A protein surface built largely from β-strands poses a double chemical problem. Its backbone and polar side chains need hydrogen-bond partners once water is displaced, while its nonpolar side chains need a cover of complementary shape. The site considered here, on dTDP-4-dehydrorhamnose 3,5-epimerase from Alphaproteobacteria, mixed such strands with loops, and the binder was a 79-residue minibinder. All structures and outcomes below came from a structure prediction model, and real binding may differ.

Target sequence: MQDNQSFSVHAGTVRGLHFQLEPFAQAKLVRVLAGSILDVAVDLRRSSPTYLRHVAVRLDAQKGEQLYVPTGFAHGFCTLEPNTMAAYKVSAYYSREHDRSLAWNDPEIGVKWTVDLDAAVLSDKDRAAPNVKDIGPVFA

Starting binder sequence: QDLVLEVDLTKEIDPGDYEELKKVIEEKAEEYLKERGEQPEILFVIRIDKKYGDKIWLAAWEIFREAWRELERRKKEAQ

The predicted pose of the binder on its target:
């Protein structure tokens, strides 16, 4: 089990979508220590009746809200105000060899981010992530 | 939301009581299984009064992982 933190200066910062392949698949419990985020999880389990569906949930530090993300889901978030700090526990350690990305703006998944898509701030890696049609099956 | 089981702990229990918290979460998971049958569509959204957030974060982690495993087990048994 590992505890992670992410600090973002700018509102509209998008991180994700991320997951790790088995046997390093990660469940996560996400909360916000300062600021607020739109927290997003996408079901990547091919046998699931909710495969490729997603949730987008606002988590606000002042309200003490948390989201549990099971293994088999891709996870990401968008900061909704400046100086936002997200914290999360993960069920498996980071593994570079199993770390995978899914496009935050994949049209098949259709996440409705609350920020202007042109104004979103992403890392080069997250901006270049593949769409789900290009990654193939990743969880059963 | 259709895909989210919401667990609101702000008024039901003392969040510092691990066994009570576990029981409440298991009851909510059981209600979900009855309502939805065998098809899990859920992520847990947890609403915890901010004053308890740090106190129960590790316990909530353990509890929600176990609740998810229980939901998966019940889904298999209903098959």
């Amino acid at each position: 089990m590992q505890d992670n933190q992410s600090f973002s200066v700018h509102a509209g910062t998008v991180r994700g979508l991320h997951f790790q392949l088995e046997p390093f698949a990660q469940a996560k419990l996400v909360r916000v220590l300062a600021g607020s985020i739109l927290d997003v999880a996408v079901d990547l389990r091919r046998s699931s009746p909710t495969y490729l569906r997603h949730v987008a949930v606002r988590l606000d530090a002042q309200k003490g809200e948390q989201l549990y993300v099971p293994t088999g889901f891709a996870h990401g978030f968008c900061t909704l105000e400046p100086n936002t700090m997200a914290a999360y526990k993960v069920s498996a350690y980071y593994s570079r060899e199993h770390d995978r990305s899914l496009a935050w703006n994949d049209p098949e998944i259709g996440v409705k981010w609350t920020v202007d898509l042109d104004a979103a701030v992403l890392s080069d890696k997250d901006r270049a992530a593949p769409n789900v049609k290009d990654i193939g099956p990743v969880f059963a | 939301q259709d895909l989210v089981l919401e667990v609101d702990l702000t008024k039901e229990i003392d969040p510092g009581d691990y066994e009570e918290l576990k029981k409440v979460i298991e009851e909510k998971a059981e209600e979900y299984l009855k309502e939805r049958g065998e098809q899990p569509e859920i992520l847990f959204v947890i609403r915890i009064d901010k004053k308890y957030g740090d106190k129960i974060w590790l316990a909530a982690w353990e509890i929600f992982r176990e609740a998810w495993r229980e939901l998966e087990r019940r889904k298999k048994e209903a098959q």

In the starting model, the binder's second strand paired with the target backbone at Gln66 and Tyr68. Its second helix laid Trp57 and Trp61 across the region around target Leu29 and Lys89. Each variant was compared with the parent, meaning the best design up to that point.

The first variant was Ile46→Phe. Binder Ile46, just past the second strand, touched target Gln66 and shared a backbone hydrogen bond with it. Predicted affinity decreased, and the parent was kept. The variant could not be placed reliably on the target, so it is only an inference that the ring was too bulky for this spot.

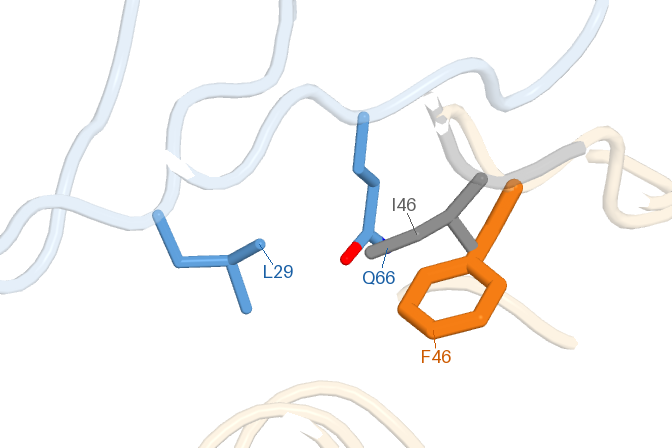
Ile46→Phe near target Leu29 and Gln66, with the old side chain gray, the new one orange and target residues blue. Here and below, any dashes link polar atoms that lie close in one sampled model; only those that persist from model to model count as bonds in the text.

Phe64→Lys altered a residue of the binder's second helix that rested against target Leu29 and Tyr68. Predicted binding was greatly reduced. No dependable binding mode emerged, but burying a charged amine between a leucine and an aromatic ring would probably cost hydration with little in return.

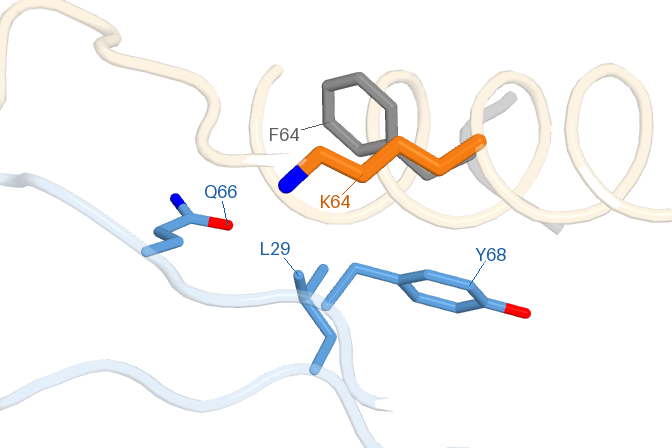
Phe64→Lys with target Leu29, Gln66 and Tyr68.

Next came Leu3→Phe + Phe44→Gly + Phe64→Leu. Binder Leu3 had touched target Arg53 and Val55, Phe44 had met target Tyr68 through both backbone and side chain, and Phe64 had covered Leu29 and Tyr68. The combination decreased predicted affinity and left the binder's placement uncertain. Glycine tends to weaken strands, though this variant could not single out a cause.

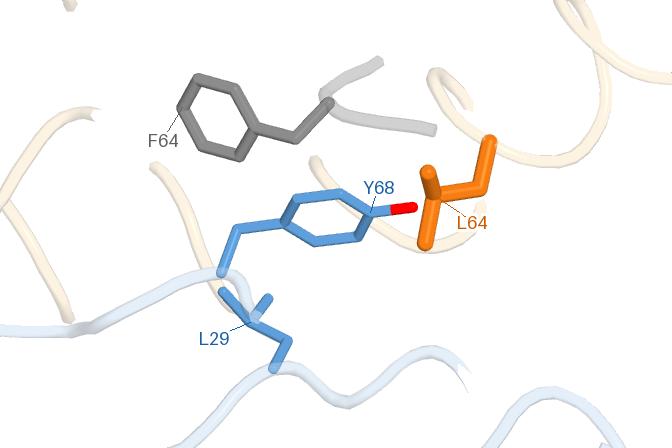
Phe64→Leu near target Leu29 and Tyr68, with the variant superimposed on the parent's pose.

Phe64→Leu was then made alone, again replacing the ring beside target Leu29 and Tyr68. Predicted binding was improved, and this variant became the parent. Leucine reached the same target residues, although binder Ile46 lost its side-chain contact with target Gln66. Taken with the lysine result, this suggested that position 64 needed nonpolar character without needing a ring. It also implicated the changes at 3 or 44 in the preceding loss.

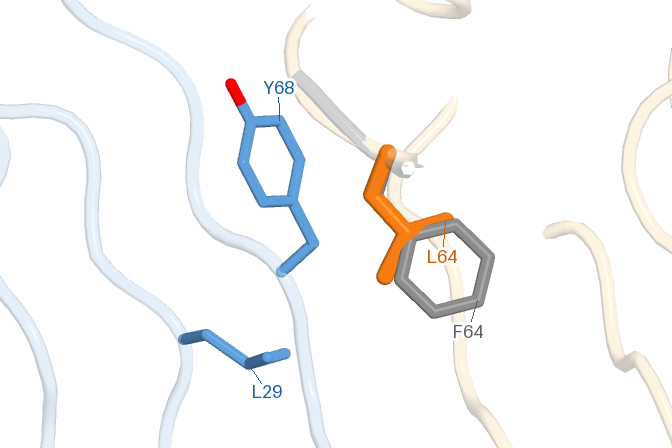
Phe64→Leu with target Leu29 and Tyr68.

Phe44→Met replaced the binder strand residue that lay against target Tyr68 and hydrogen-bonded to its backbone. Predicted affinity decreased. Methionine preserved the backbone bond but not the side-chain contact, and binder Val45 no longer reached target Val57. In this arrangement of the strands, the flexible chain seemed a poorer support than the ring.

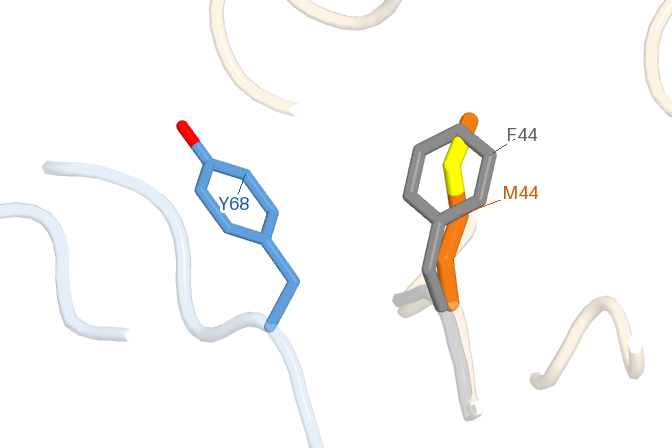
Phe44→Met beside target Tyr68.

In Val4→Phe + Ile48→Gln + Trp57→Asp, the original binder residues had touched target Val55, Gly64 and a broad patch including Leu29, Arg31, Ala87 and Lys89, respectively. There was a large decrease in predicted affinity. The model found no convincing complex. Exchanging a large indole for a small carboxylate was the likeliest cause, but the other changes may have contributed.

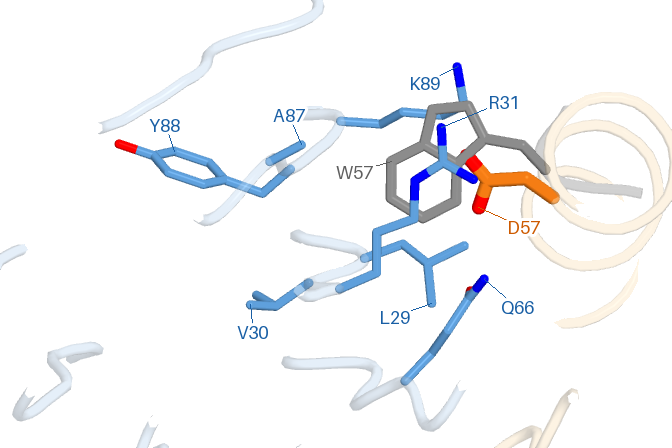
Trp57→Asp among target Leu29, Val30, Arg31, Gln66, Ala87, Tyr88 and Lys89.

Glu41→Val removed a charge from the binder's second strand. The glutamate had formed a salt bridge with target Arg45 and touched Pro49 and Thr50, but it also sat near the negative Asp43. Predicted affinity increased, and the change was carried forward. Val41 made no lasting target contact, while neighbouring Ile42 gained target Thr50, Val55 and Phe73; some other contacts lapsed, including binder Leu64 with target Leu29. Relief of repulsion and valine's preference for strands may have outweighed the lost salt bridge.

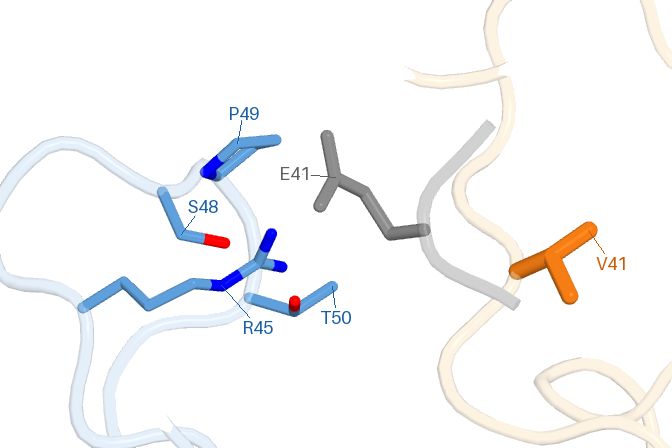
Glu41→Val near target Arg45, Ser48, Pro49 and Thr50.

Asp54→Glu lengthened the binder helix residue that formed a salt bridge with target Arg31. Predicted binding was reduced. The bridge survived, but binder Lys50 lost its hydrogen bond to target Gln62, and Ile42 lost target Val55. The extra methylene may have nudged the binder out of place, so conserving a charge did not conserve the fit.

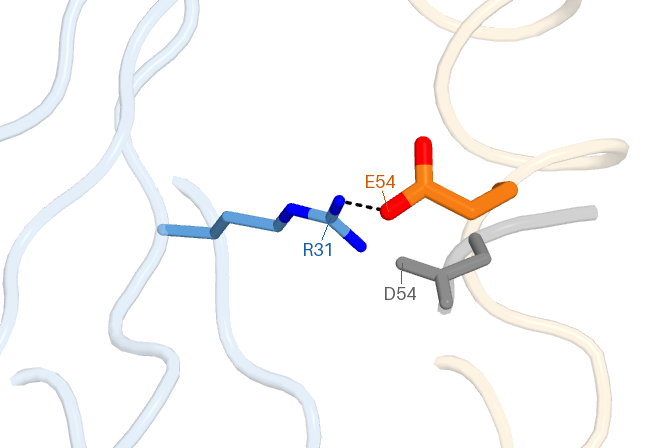
Asp54→Glu opposite target Arg31.

Val4→Ile + Phe44→Tyr + Asp54→Ala affected the binder's contacts with target Val55, Tyr68 and Arg31, in that order. Predicted affinity decreased sharply, and no trustworthy pose was obtained. Alanine could not form the salt bridge, and the other replacements added bulk, but their separate effects remained unknown.

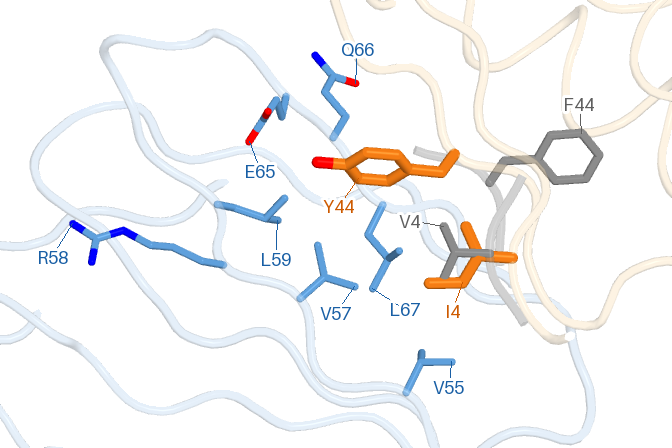
Phe44→Tyr and Val4→Ile, shown with target Val55, Val57, Arg58, Leu59, Glu65, Gln66 and Leu67.

The next variant was Leu43→Tyr + Lys50→Ile + Trp57→Tyr. Binder Leu43 had nestled among target Ala41, Val55, Leu67 and Val69, Lys50 had hydrogen-bonded to target Gln62, and Trp57 had covered the patch around Leu29. Predicted binding was much reduced. Tyr43 kept most of the leucine's neighbours, and Ile50 only grazed the target. Tyr57 gained hydrogen bonds to the target backbone at Leu29 and Lys89 but no longer reached Ala87 or Tyr88. The new bonds apparently did not offset what the combined changes cost.

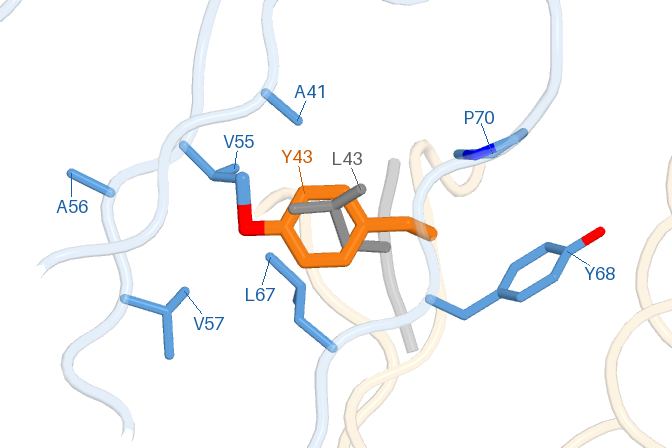
Leu43→Tyr among target Ala41, Val55, Ala56, Val57, Leu67, Tyr68 and Pro70.

Pro40→Leu + Phe44→Leu + Val45→Thr altered binder residues that had met target Thr50, Tyr68 and Val57, respectively. A decrease in predicted affinity followed. Leu40 and Thr45 had no persistent partners, and Leu44 merely brushed target Gln66, without the backbone bond to Tyr68. Binder Ile42 also lost its nonpolar contacts, suggesting that the strand as a whole was less well seated.

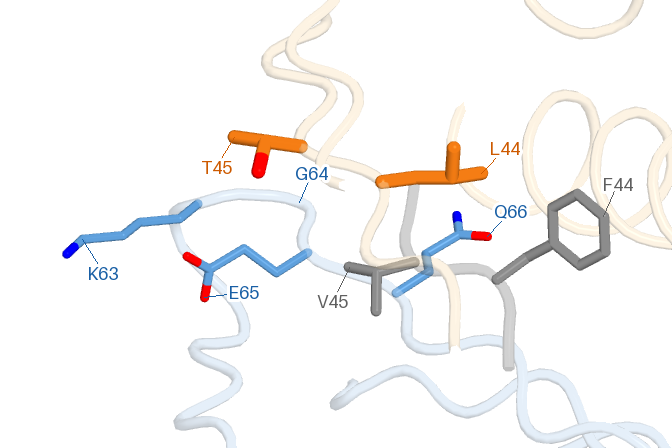
Phe44→Leu and Val45→Thr near target Lys63, Gly64, Glu65 and Gln66, with the parent superimposed on the variant's pose.

Gln39→Phe + Phe44→Leu + Trp68→Glu involved the binder's loop, strand and helix. Gln39 had lacked a regular partner, Phe44 had paired with target Tyr68, and binder Trp68 had covered target Tyr68, Pro70 and Phe73. Predicted binding was improved, making this the new parent.

The binder shifted, and its strand slid by two residues: Leu44 now paired with target Gln66, and Ile42 with target Tyr68. Phe39 lay against target Tyr68 and Pro70, and its backbone hydrogen-bonded to target Arg45, which also gained a salt bridge from binder Glu38. Binder Glu68 hydrogen-bonded to target Tyr68 and Thr71. The new ring plausibly took over part of the tryptophan's role, leaving position 68 free for polar contacts, though no change could be credited alone.

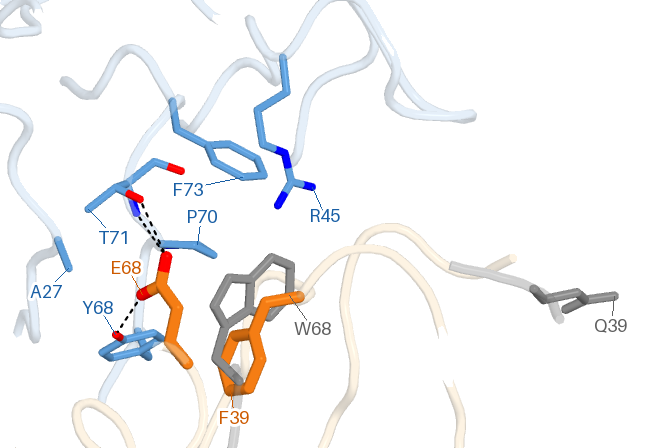
Trp68→Glu and Gln39→Phe with target Ala27, Arg45, Tyr68, Pro70, Thr71 and Phe73.

Leu44→Asn changed the binder residue now paired through its backbone with target Gln66. The result was a steep decrease in predicted affinity. Asn44 paired with target Tyr68, as in the earlier register, and binder Phe39 lost its hydrogen bond to target Arg45. Asparagine is polar and a weak strand former, so the side chain may have mattered for holding the register even though the contact was through backbone.

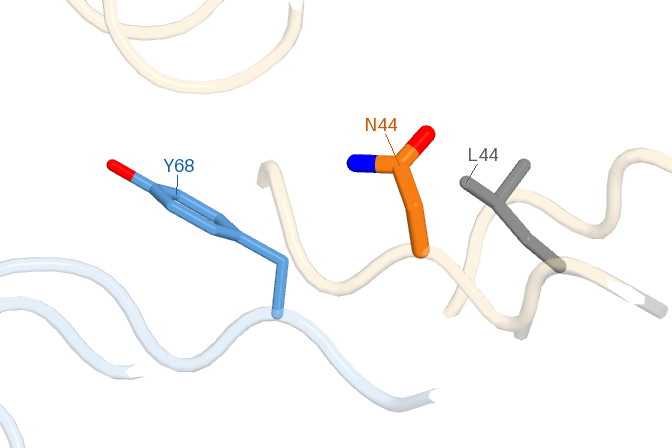
Leu44→Asn near target Tyr68, with the parent superimposed on the variant's pose.

Ile56→Val shortened a binder helix residue that only skimmed target Gln66. Predicted binding was reduced. Valine made no consistent target contact, but so marginal a loss hardly explained the result; poorer packing within the binder was one possibility.

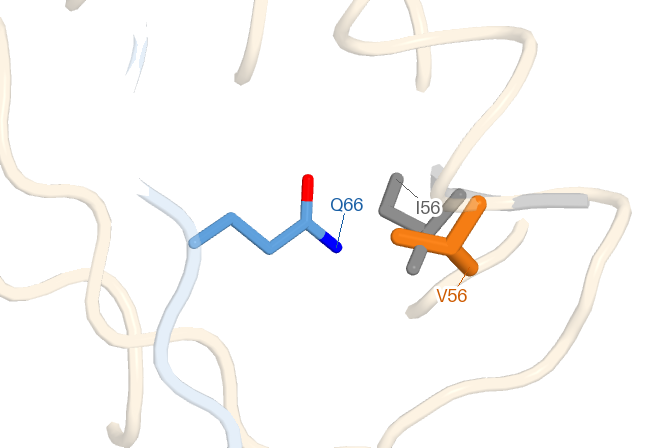
Ile56→Val near target Gln66.

Leu58→Gln put an amide where the binder's leucine had leaned on target Lys89. Predicted affinity decreased. Gln58 hydrogen-bonded to that lysine, and binder Asp2 gained a salt bridge with target Arg53. Exposed polar bonds compete with water, and these were probably worth less than nonpolar contact with the lysine's long chain.

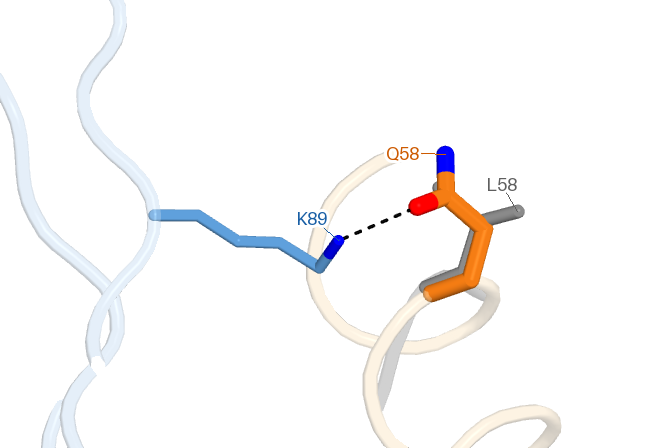
Leu58→Gln beside target Lys89.

In Ile42→Val + Leu58→Gln + Ala60→Ser, binder Ile42 had paired with the backbone of target Tyr68, Leu58 had touched target Lys89, and Ala60 had lightly met Leu29 and Gln66. Predicted binding was reduced. Val42 and Ser60 kept their predecessors' contacts, while Gln58 again hydrogen-bonded to Lys89. Since glutamine had been unfavourable alone, it may have accounted for the loss.

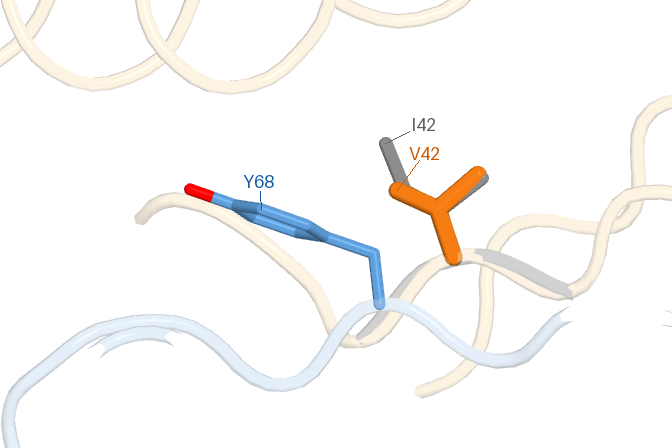
Ile42→Val beside target Tyr68.

The best design overall therefore carried Gln39→Phe + Glu41→Val + Phe44→Leu + Phe64→Leu + Trp68→Glu. Its predicted binding was greatly improved over the start, and its interface was modelled with confidence.

Final binder sequence: QDLVLEVDLTKEIDPGDYEELKKVIEEKAEEYLKERGEFPVILLVIRIDKKYGDKIWLAAWEILREAERELERRKKEAQ

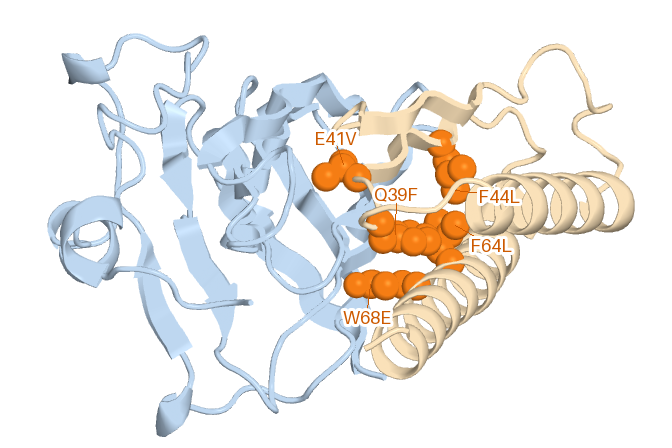
The final complex, with the target pale blue, the binder pale orange and side chains differing from the start as orange spheres.

For this target, the predictions favored a binder strand whose positions 42, 44 and 46 paired with the backbone of target Tyr68, Gln66 and Gly64. Nonpolar Leu3, Val4, Val41 and Leu43 covered the target's Val55, Val57, Leu67 and Phe73. On the helix, Trp57 and Trp61 spread over target Leu29 and Lys89, although Trp57 was never changed alone and Trp61 never changed at all. The predictions also favored a short acid at 54 facing target Arg31, isoleucine at 56, and leucines at 58 and 64. Near target Tyr68, Pro70 and Thr71, they favored an aromatic ring at 39 and a hydrogen-bonding glutamate at 68, introduced together with Leu44.

They disfavored lysine at 64, polar amides at 44 and 58, a longer acid at 54 and, in the starting design, a ring at 46. The acid at 41, close to target Asp43, was also better replaced, despite its salt bridge.